# Mutating a nanobody against dynein light chain

The target is dynein light chain from Panagrolaimomorpha.

Target sequence: MKALTSPTLSSSSTSSTTINDDSIEPRITIKTVETENQKLLYAQQIIRELILSGKREEKDVAAKLKQSFDKTFGGTWHCIVGTSFGANLTHLENSFLYFYVENFAVMIFKCV

Starting nanobody, numbered sequentially along the chain: EVQLVESGGGLVQAGGSLRLSCVASGITLSNRSVAWYRQPPGNERDWVATIVGSLTFYADSVKGRFTVSRDNAKNTLYLQMNSLEPEDTATYYCWDLLIDIWGQGTLVTVSS

Folding the sequences together gives this model.
Amino acid sequence: MKALTSPTLSSSSTSSTTINDDSIEPRITIKTVETENQKLLYAQQIIRELILSGKREEKDVAAKLKQSFDKTFGGTWHCIVGTSFGANLTHLENSFLYFYVENFAVMIFKCV
Amino acid sequence: EVQLVESGGGLVQAGGSLRLSCVASGITLSNRSVAWYRQPPGNERDWVATIVGSLTFYADSVKGRFTVSRDNAKNTLYLQMNSLEPEDTATYYCWDLLIDIWGQGTLVTVSS
Repeated sequence: MKALTSPTLSSSSTSSTTINDDSIEPRITIKTVETENQKLLYAQQIIRELILSGKREEKDVAAKLKQSFDKTFGGTWHCIVGTSFGANLTHLENSFLYFYVENFAVMIFKCV
Repeated sequence: EVQLVESGGGLVQAGGSLRLSCVASGITLSNRSVAWYRQPPGNERDWVATIVGSLTFYADSVKGRFTVSRDNAKNTLYLQMNSLEPEDTATYYCWDLLIDIWGQGTLVTVSS
């Protein structure tokens, strides 16, 4: 899995051992949201935290997002993180999020 | 090395209020996803409330009665519990998503 990176952020994270700017935010682009807006806001905040903490492996980010959604909202959620993928799936009503963090796609959903 | 320590539990009459505290050491709580859960006697641990960034999220059963907040200067998460009901009786835990750790819990007993 490639780490979640921002072209704008990479030089900042590389250059500073004494200056960490917690206000630097990854660019997020919303693609499709079929759930309550609060879940979208929640997902955005969780992924910002993961990126700022240096957790960058796609598999690990997906695992933490899934863990967080399962623990907070209940049920069994699934999460895909990657730079390029196609997906064809059927999800439960009101249980689908799809957005980008810079060039990484993030898809979170419930099935059955 | 990292610890979350809950306190503030006790016996309270129905309709009363309590404020729980969760003090963190070894990590800084600002901008992290930190949550309250509760475990009623003989039952599973249920989500109560989460704070991440400046946003707060609540389980339906506590919405309007409980308020989660954070004091960054004291590195402390709070749960203000108002209008307590006997069904709120539980051991309350705080949880940090990123490192997936729990505190030891603090018991809240609500008498009728």

All structures and outcomes here come from computation, not from experiment.

## Serine 33 to aspartate, leucine 55 to isoleucine, leucine 98 to isoleucine

The starting nanobody was the first template. Its Ser33 (CDR1) made a backbone hydrogen bond with target Glu49, and Leu55 (CDR2) grazed target Gln45. Leu98 (CDR3) rested on target Ser53 and hydrogen-bonded through backbone with target Lys64.

Predictions placed this variant far below the template. No reliable pose emerged. An aspartate beside the target's glutamate may have been repelled, though either isoleucine could also have contributed.

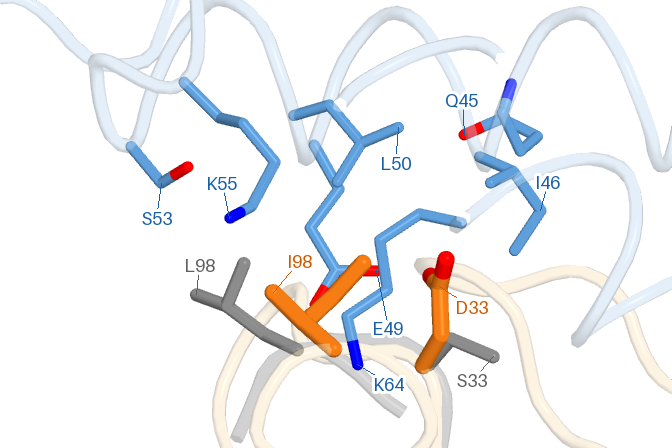
Isoleucine 98 and aspartate 33 overlaid on the template's pose near target Glu49, Ser53 and Lys64, with old side chains gray, new ones orange and target residues blue. Dashes in these pictures mark polar contacts in a single prediction; some don't hold up in repeat predictions, and the text doesn't count them.

## Phenylalanine 57 to tyrosine, aspartate 100 to asparagine

The binder's Phe57 (CDR2) lay against target Gln38, Leu41 and Tyr42. Asp100 (CDR3) hydrogen-bonded to target Gln67 and formed a salt bridge with target Lys71.

There was reason to expect much weaker binding, and the model found no convincing placement. Asparagine keeps aspartate's shape without its charge, so losing the salt bridge is a plausible cause.

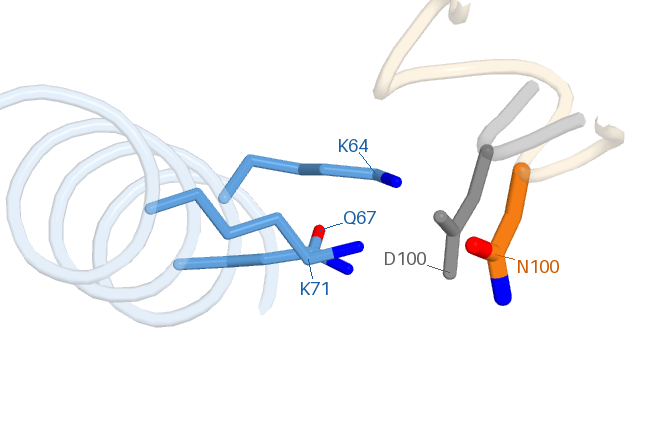
Aspartate 100 to asparagine, overlaid on the template's pose near target Lys64, Gln67 and Lys71.

## Leucine 97 to threonine, leucine 98 to phenylalanine

The binder's Leu97 sat against target Ile46 and Ser68, and Leu98 against target Ser53. Both made backbone hydrogen bonds with target Lys64.

Predicted binding worsened sharply, leaving the pose uncertain. Threonine probably offered too little nonpolar surface, and the neighboring ring may have fitted poorly.

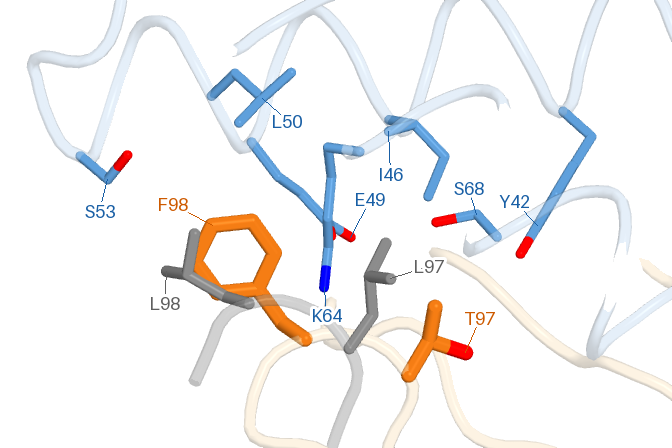
Threonine 97 and phenylalanine 98 near target Ile46, Ser53, Lys64 and Ser68.

## Valine 52 to isoleucine, leucine 97 to phenylalanine

The binder's Val52 (CDR2) leaned on target Gln45, while Leu97 covered target Ile46 and Ser68.

Predicted affinity improved, and this variant became the template. Ile52 reached target Tyr42 and Ile46 as well as Gln45. Phe97 kept the leucine's contacts and added packing against target Leu50 and Lys64. Both larger side chains probably buried more of the target's nonpolar helix surface.

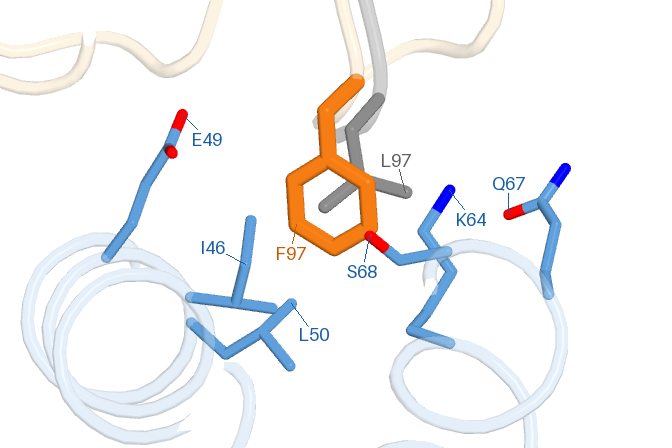
Leucine 97 to phenylalanine among target Ile46, Leu50, Lys64 and Ser68.

## Threonine 28 to aspartate, arginine 32 to leucine

In the binder's CDR1, Thr28 had no lasting target contact and Arg32 only brushed target Glu49.

The calculation put this variant below the template. Asp28 stayed clear and Leu32 settled against Glu49, but binder Tyr37, Leu55 and Phe57 lost packing on target Lys71, Gln45 and Leu41, respectively. Removing a positive charge near the glutamate may have cost more than the new contact returned.

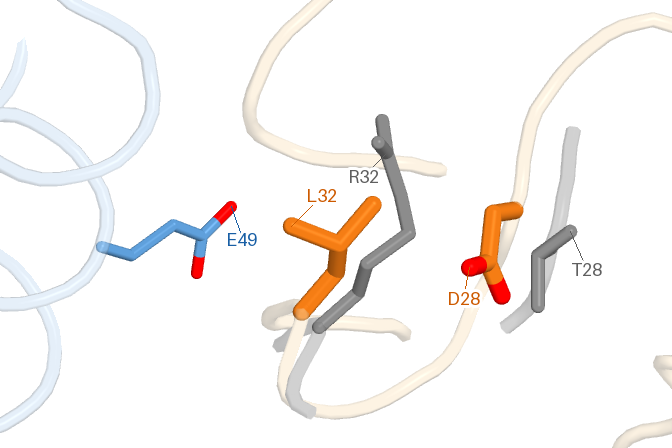
Leucine 32 and aspartate 28, shown with target Glu49.

## Serine 33 to lysine, threonine 50 to leucine, isoleucine 52 to phenylalanine, aspartate 100 to glutamate

The binder's Ser33 bonded with target Glu49, Thr50 and Ile52 shared target Tyr42, and Asp100 held target Gln67 and Lys71.

Weaker binding was expected. Lys33 hydrogen-bonded to Tyr42, Leu50 stayed against it, Phe52 extended to Glu49, and Glu100 kept only the salt bridge. The pose shifted, gaining hydrogen bonds elsewhere but pulling binder Phe97 off target Ile46, and binder Tyr37 and Trp95 off Lys71. Four larger side chains may have crowded the interface.

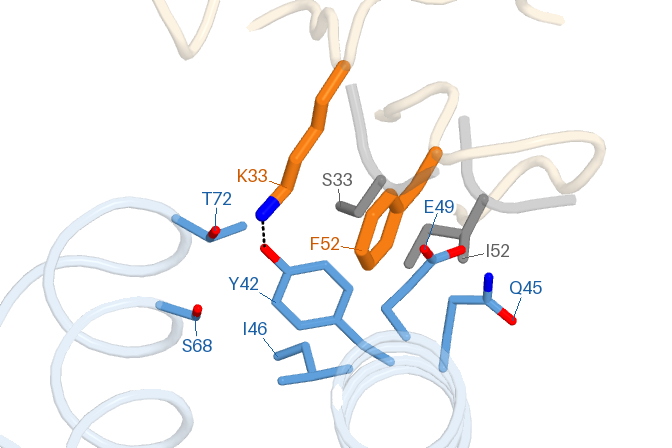
Phenylalanine 52 and lysine 33 near target Tyr42, Gln45, Ile46 and Glu49.

## Tyrosine 58 to phenylalanine, phenylalanine 97 to serine

The binder's Tyr58 (CDR2) skimmed target Gln38, whereas Phe97 nestled among target Ile46, Leu50, Lys64 and Ser68.

Modelled binding fell steeply, with no dependable pose. As with threonine earlier, a small polar residue at 97 probably left a nonpolar patch uncovered.

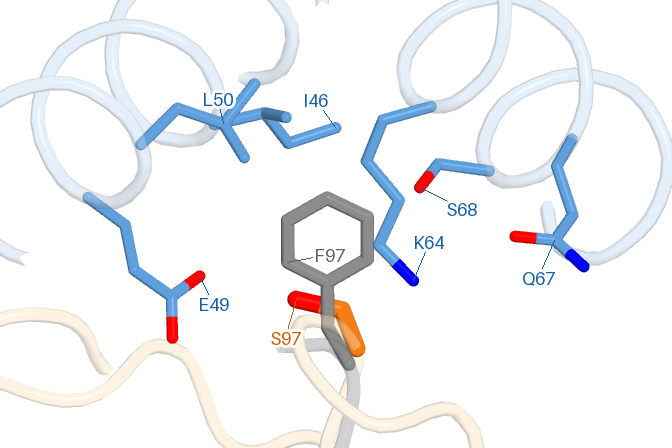
Phenylalanine 97 to serine near target Ile46, Leu50, Lys64 and Ser68.

## Arginine 32 to lysine, phenylalanine 57 to leucine, leucine 98 to tyrosine

The binder's Arg32 brushed target Glu49, Phe57 covered target Gln38, Leu41 and Tyr42, and Leu98 met target Ser53.

Predicted affinity was compromised. Lys32 behaved like the arginine, and Leu57 lost Leu41. Tyr98 added target Leu50 and a backbone hydrogen bond with target Lys64, while binder Phe97 gained Glu49. These mostly favorable-looking changes do not explain the decline.

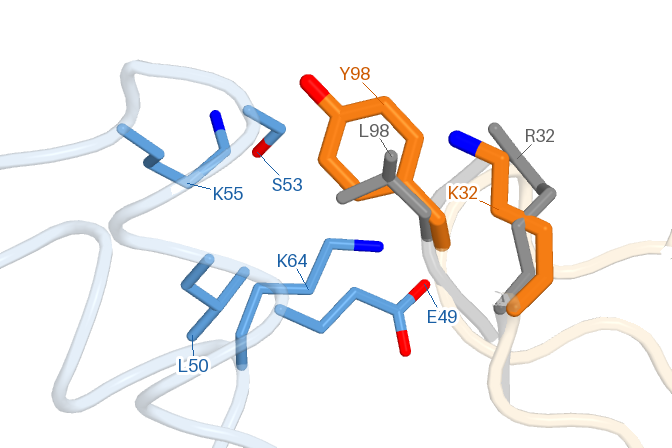
Tyrosine 98 and lysine 32 near target Glu49, Leu50, Ser53 and Lys64.

## Serine 33 to asparagine, glycine 53 to serine, serine 54 to glycine

Of these binder residues, only Ser33 touched the target steadily, through its backbone bond with Glu49.

This variant came out far below the template in the predictions, without a trustworthy pose. Glycine permits unusual backbone angles, so moving it may have reshaped CDR2.

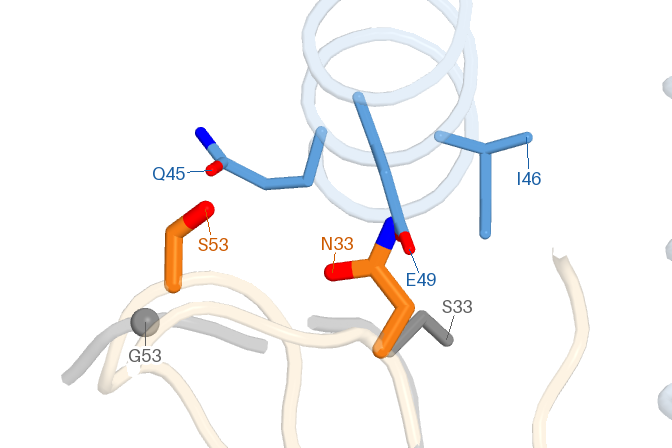
Asparagine 33 and serine 53, overlaid on the template's pose near target Gln45, Ile46 and Glu49.

## Asparagine 31 to tyrosine, leucine 98 to isoleucine

The binder's Asn31 (CDR1) had no regular partner, and Leu98 rested on target Ser53.

There was reason to expect far weaker binding, as no credible complex formed. Both variants with Ile98 fared this way, hinting that branching next to the backbone suits this position poorly, although neither tested it alone.

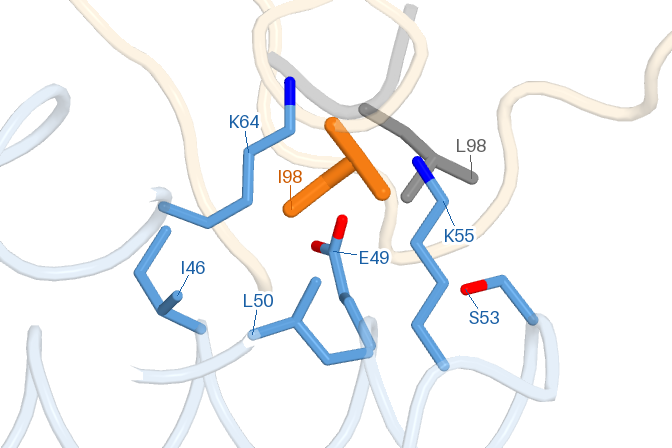
Leucine 98 to isoleucine near target Glu49, Ser53, Lys55 and Lys64.

## Serine 33 to valine, threonine 50 to tyrosine, phenylalanine 57 to isoleucine, tyrosine 58 to alanine

The binder's Ser33 bonded with target Glu49, Thr50 and Phe57 pressed on target Tyr42, and Tyr58 skimmed target Gln38.

Computed binding worsened greatly, and the pose was unresolved. Tyrosine may have been too bulky at 50, but four simultaneous mutations leave the cause open.

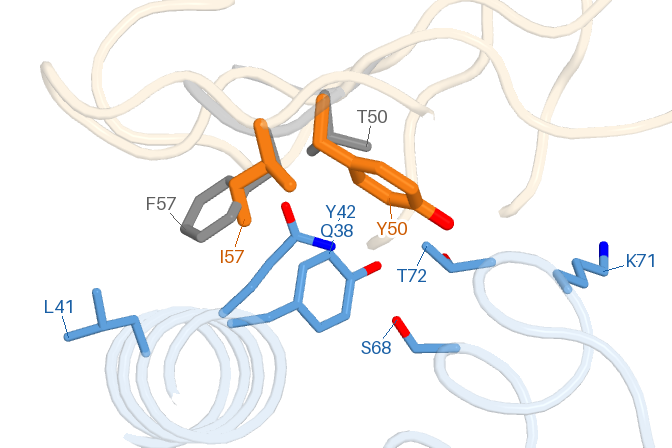
Isoleucine 57 and tyrosine 50, overlaid on the template's pose near target Gln38, Leu41 and Tyr42.

## Arginine 32 to valine, phenylalanine 57 to tryptophan

The binder's Arg32 lay at the edge of target Glu49, and Phe57 against target Gln38, Leu41 and Tyr42.

Expected affinity dropped. Val32 still grazed Glu49, and Trp57 kept the same partners, but binder Ser33 lost its backbone bond with Glu49. Replacing the arginine may have unsettled CDR1, while the bigger ring found nothing new.

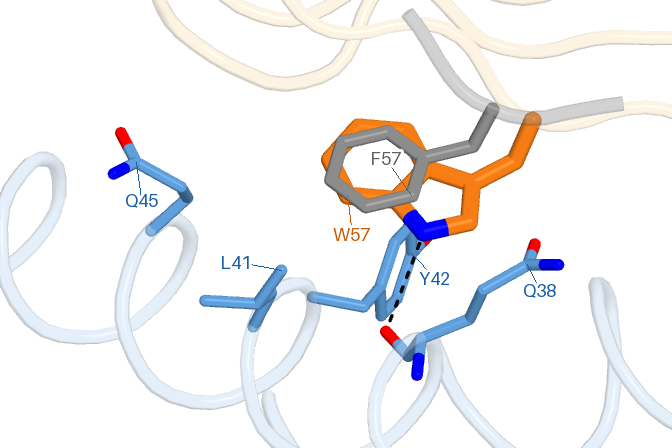
Phenylalanine 57 to tryptophan beside target Gln38, Leu41 and Tyr42.

## Asparagine 31 to aspartate, tyrosine 58 to aspartate

The binder's Asn31 made no steady contact, and Tyr58 only skimmed target Gln38.

Predictions placed this variant about level with the template, which was retained. Asp31 lightly touched target Glu49, and Asp58 did the same with Gln38. Both positions seemed peripheral enough to tolerate a charge.

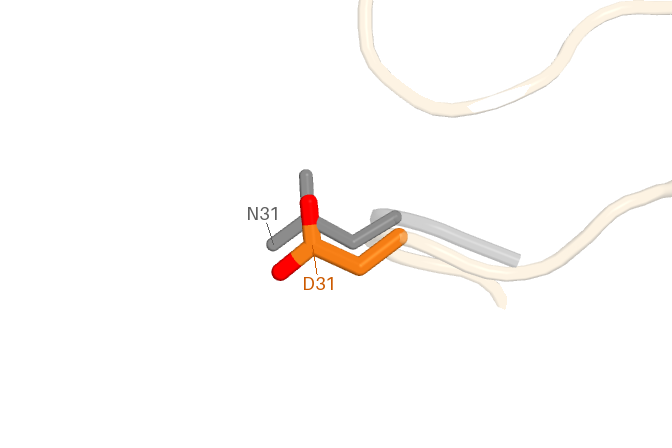
Asparagine 31 to aspartate, with no target residue near enough to draw.

## Asparagine 31 to tryptophan, phenylalanine 57 to methionine, aspartate 100 to tyrosine

The binder's Asn31 was unengaged, Phe57 covered target Gln38, Leu41 and Tyr42, and Asp100 paired with target Gln67 and Lys71.

Much weaker binding was expected, and no pose was convincing. Removing the negative charge near the target's lysines may have hurt again, as may exchanging a rigid ring for flexible methionine.

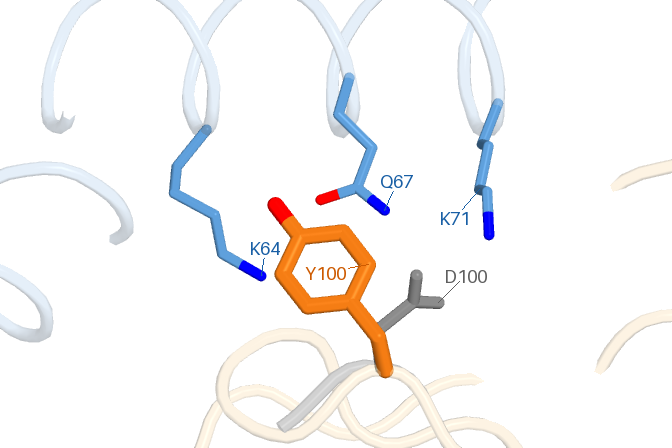
Aspartate 100 to tyrosine, overlaid on the template's pose near target Lys64, Gln67 and Lys71.

## Arginine 32 to leucine, tyrosine 58 to arginine, aspartate 100 to glycine

The binder's Arg32 and Tyr58 lightly touched target Glu49 and Gln38, respectively, while Asp100 bonded to target Gln67 and Lys71.

Predicted binding deteriorated badly, with no reliable placement. Leu32 had kept a pose earlier, which points toward Arg58 or, given the other results at 100, the missing carboxylate.

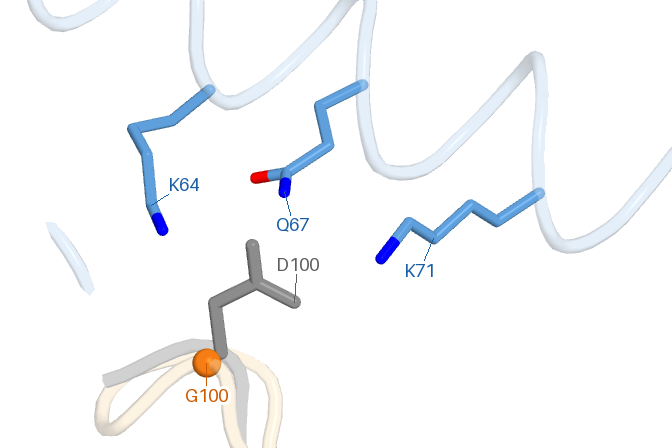
Aspartate 100 to glycine, overlaid on the template's pose near target Lys64, Gln67 and Lys71.

## Serine 30 to glycine, serine 33 to valine, phenylalanine 97 to leucine

The binder's Ser30 (CDR1) had no steady partner, Ser33 bonded with target Glu49, and Phe97 contacted target Ile46, Leu50, Lys64 and Ser68.

Predicted affinity rose, making this the new template. Gly30 remained unengaged, Val33 traded the hydrogen bond for packing on Ile46 and Glu49, and Leu97 gave up only Leu50. Binder Ile52, Trp95 and Leu98 gained target Glu49, Gln67 and Lys55, respectively, although some packing and Asp100's salt bridge were lost. Better coverage of Ile46 may have outweighed those losses. Val33 had also appeared in a far poorer variant, so its company evidently mattered.

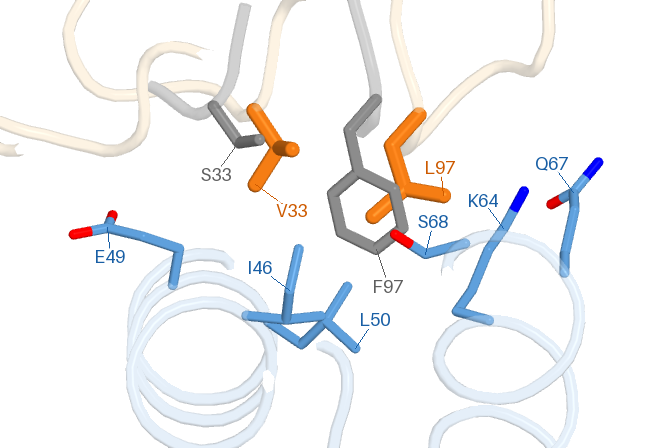
Leucine 97 and valine 33 near target Ile46, Glu49, Lys64 and Ser68.

## Phenylalanine 57 to methionine, tyrosine 58 to glycine

The binder's Phe57 now rested on target Leu41 and Tyr42, with Tyr58 still skimming target Gln38.

The calculation put this variant far below the template and gave no dependable pose, as with the earlier Met57 variant. Methionine may have packed loosely, and glycine may have made the strand too flexible.

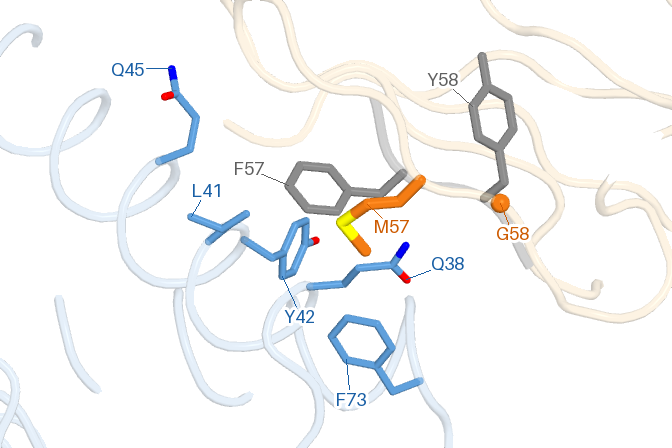
Methionine 57 and glycine 58 near target Gln38, Leu41 and Tyr42.

## Valine 33 to asparagine, phenylalanine 57 to leucine, tryptophan 95 to methionine, leucine 97 to phenylalanine

The binder's Val33 touched target Ile46 and Glu49, and Phe57 target Leu41 and Tyr42. In CDR3, Trp95 lay on target Gln67 and Lys71, and Leu97 on target Ile46, Lys64 and Ser68.

There was reason to expect stronger binding, and this variant became the template. The pose shifted. Asn33 packed against and hydrogen-bonded to Tyr42, and restored the backbone bond with Glu49. Leu57 met target Gln38, Tyr42 and Phe73, Met95 kept Lys71, and Phe97 lay against Ser68 and Lys71 while retaining its backbone bond with Lys64. Binder Tyr37 gained a hydrogen bond to Lys71's backbone, while Asp100 lost its bond to Gln67.

Smaller side chains at 57 and 95 may have let the nanobody settle differently. Asn33 and Leu57 had each featured in poorer variants, so the gain probably depended on the combination.

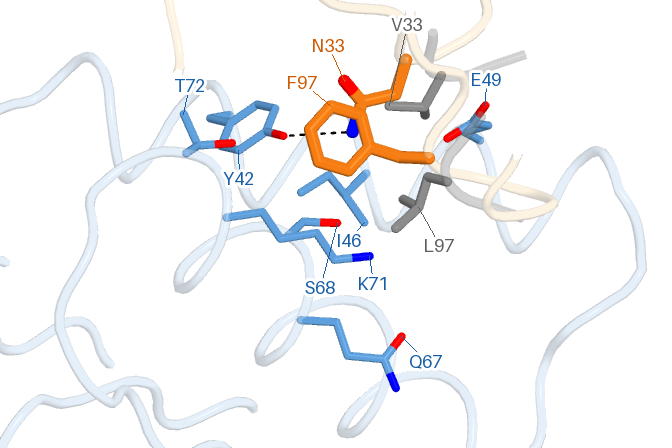
Phenylalanine 97 and asparagine 33 near target Tyr42, Glu49, Ser68 and Lys71.

## Glycine 53 to aspartate, leucine 55 to alanine

The binder's Gly53 grazed target Gln45, and Leu55 now packed against target Leu41 and Tyr42.

Modelled binding worsened severely, leaving no credible pose. Alanine probably uncovered that hydrophobic patch, and losing the glycine may again have strained CDR2.

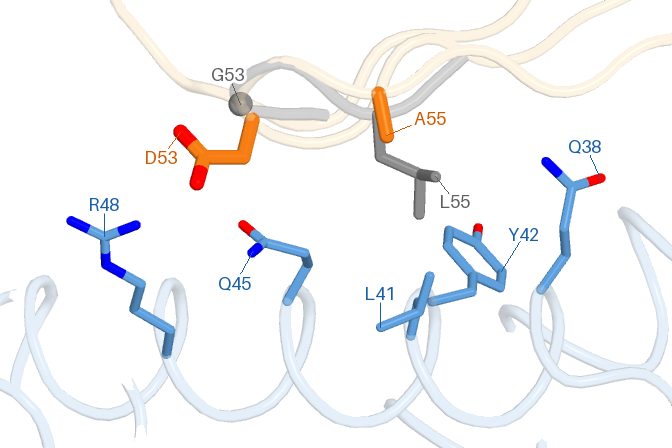
Alanine 55 and aspartate 53, overlaid on the template's pose near target Leu41, Tyr42 and Gln45.

## The best design and what this target wants

The best design was the last template, with Gly30, Asn33, Ile52, Leu57, Met95 and Phe97 differing from the start. It was predicted to bind far better than the starting nanobody, with a confidently modelled interface.

Its sequence: EVQLVESGGGLVQAGGSLRLSCVASGITLGNRNVAWYRQPPGNERDWVATIIGSLTLYADSVKGRFTVSRDNAKNTLYLQMNSLEPEDTATYYCMDFLIDIWGQGTLVTVSS

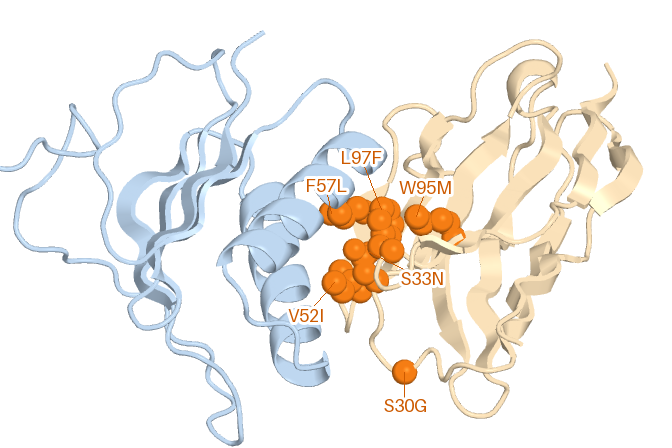
The final complex, with the target pale blue, the binder pale orange and side chains that differ from the start as orange spheres.

The predictions favor a mostly nonpolar cover for the target helix carrying Leu41, Tyr42 and Ile46, supplied by binder Thr50, Ile52, Leu55 and Leu57. At binder position 33, asparagine added hydrogen bonds with target Tyr42 and Glu49, and valine suited another combination.

Across target Lys64 to Thr72, they favor leucine or phenylalanine at binder position 97, leucine at 98 and aspartate at 100, which ended up forming salt bridges with both Lys64 and Lys71. Binder Met95 and the framework's Tyr37 also engaged Lys71, while Trp47 rested on Thr72.

The predictions argue against small polar residues at binder position 97, an uncharged residue at 100, methionine at 57, and replacing Arg32, Gly53, Leu55 or Leu98. Every variant combined mutations, so these preferences remain inferences that may depend on the surrounding residues.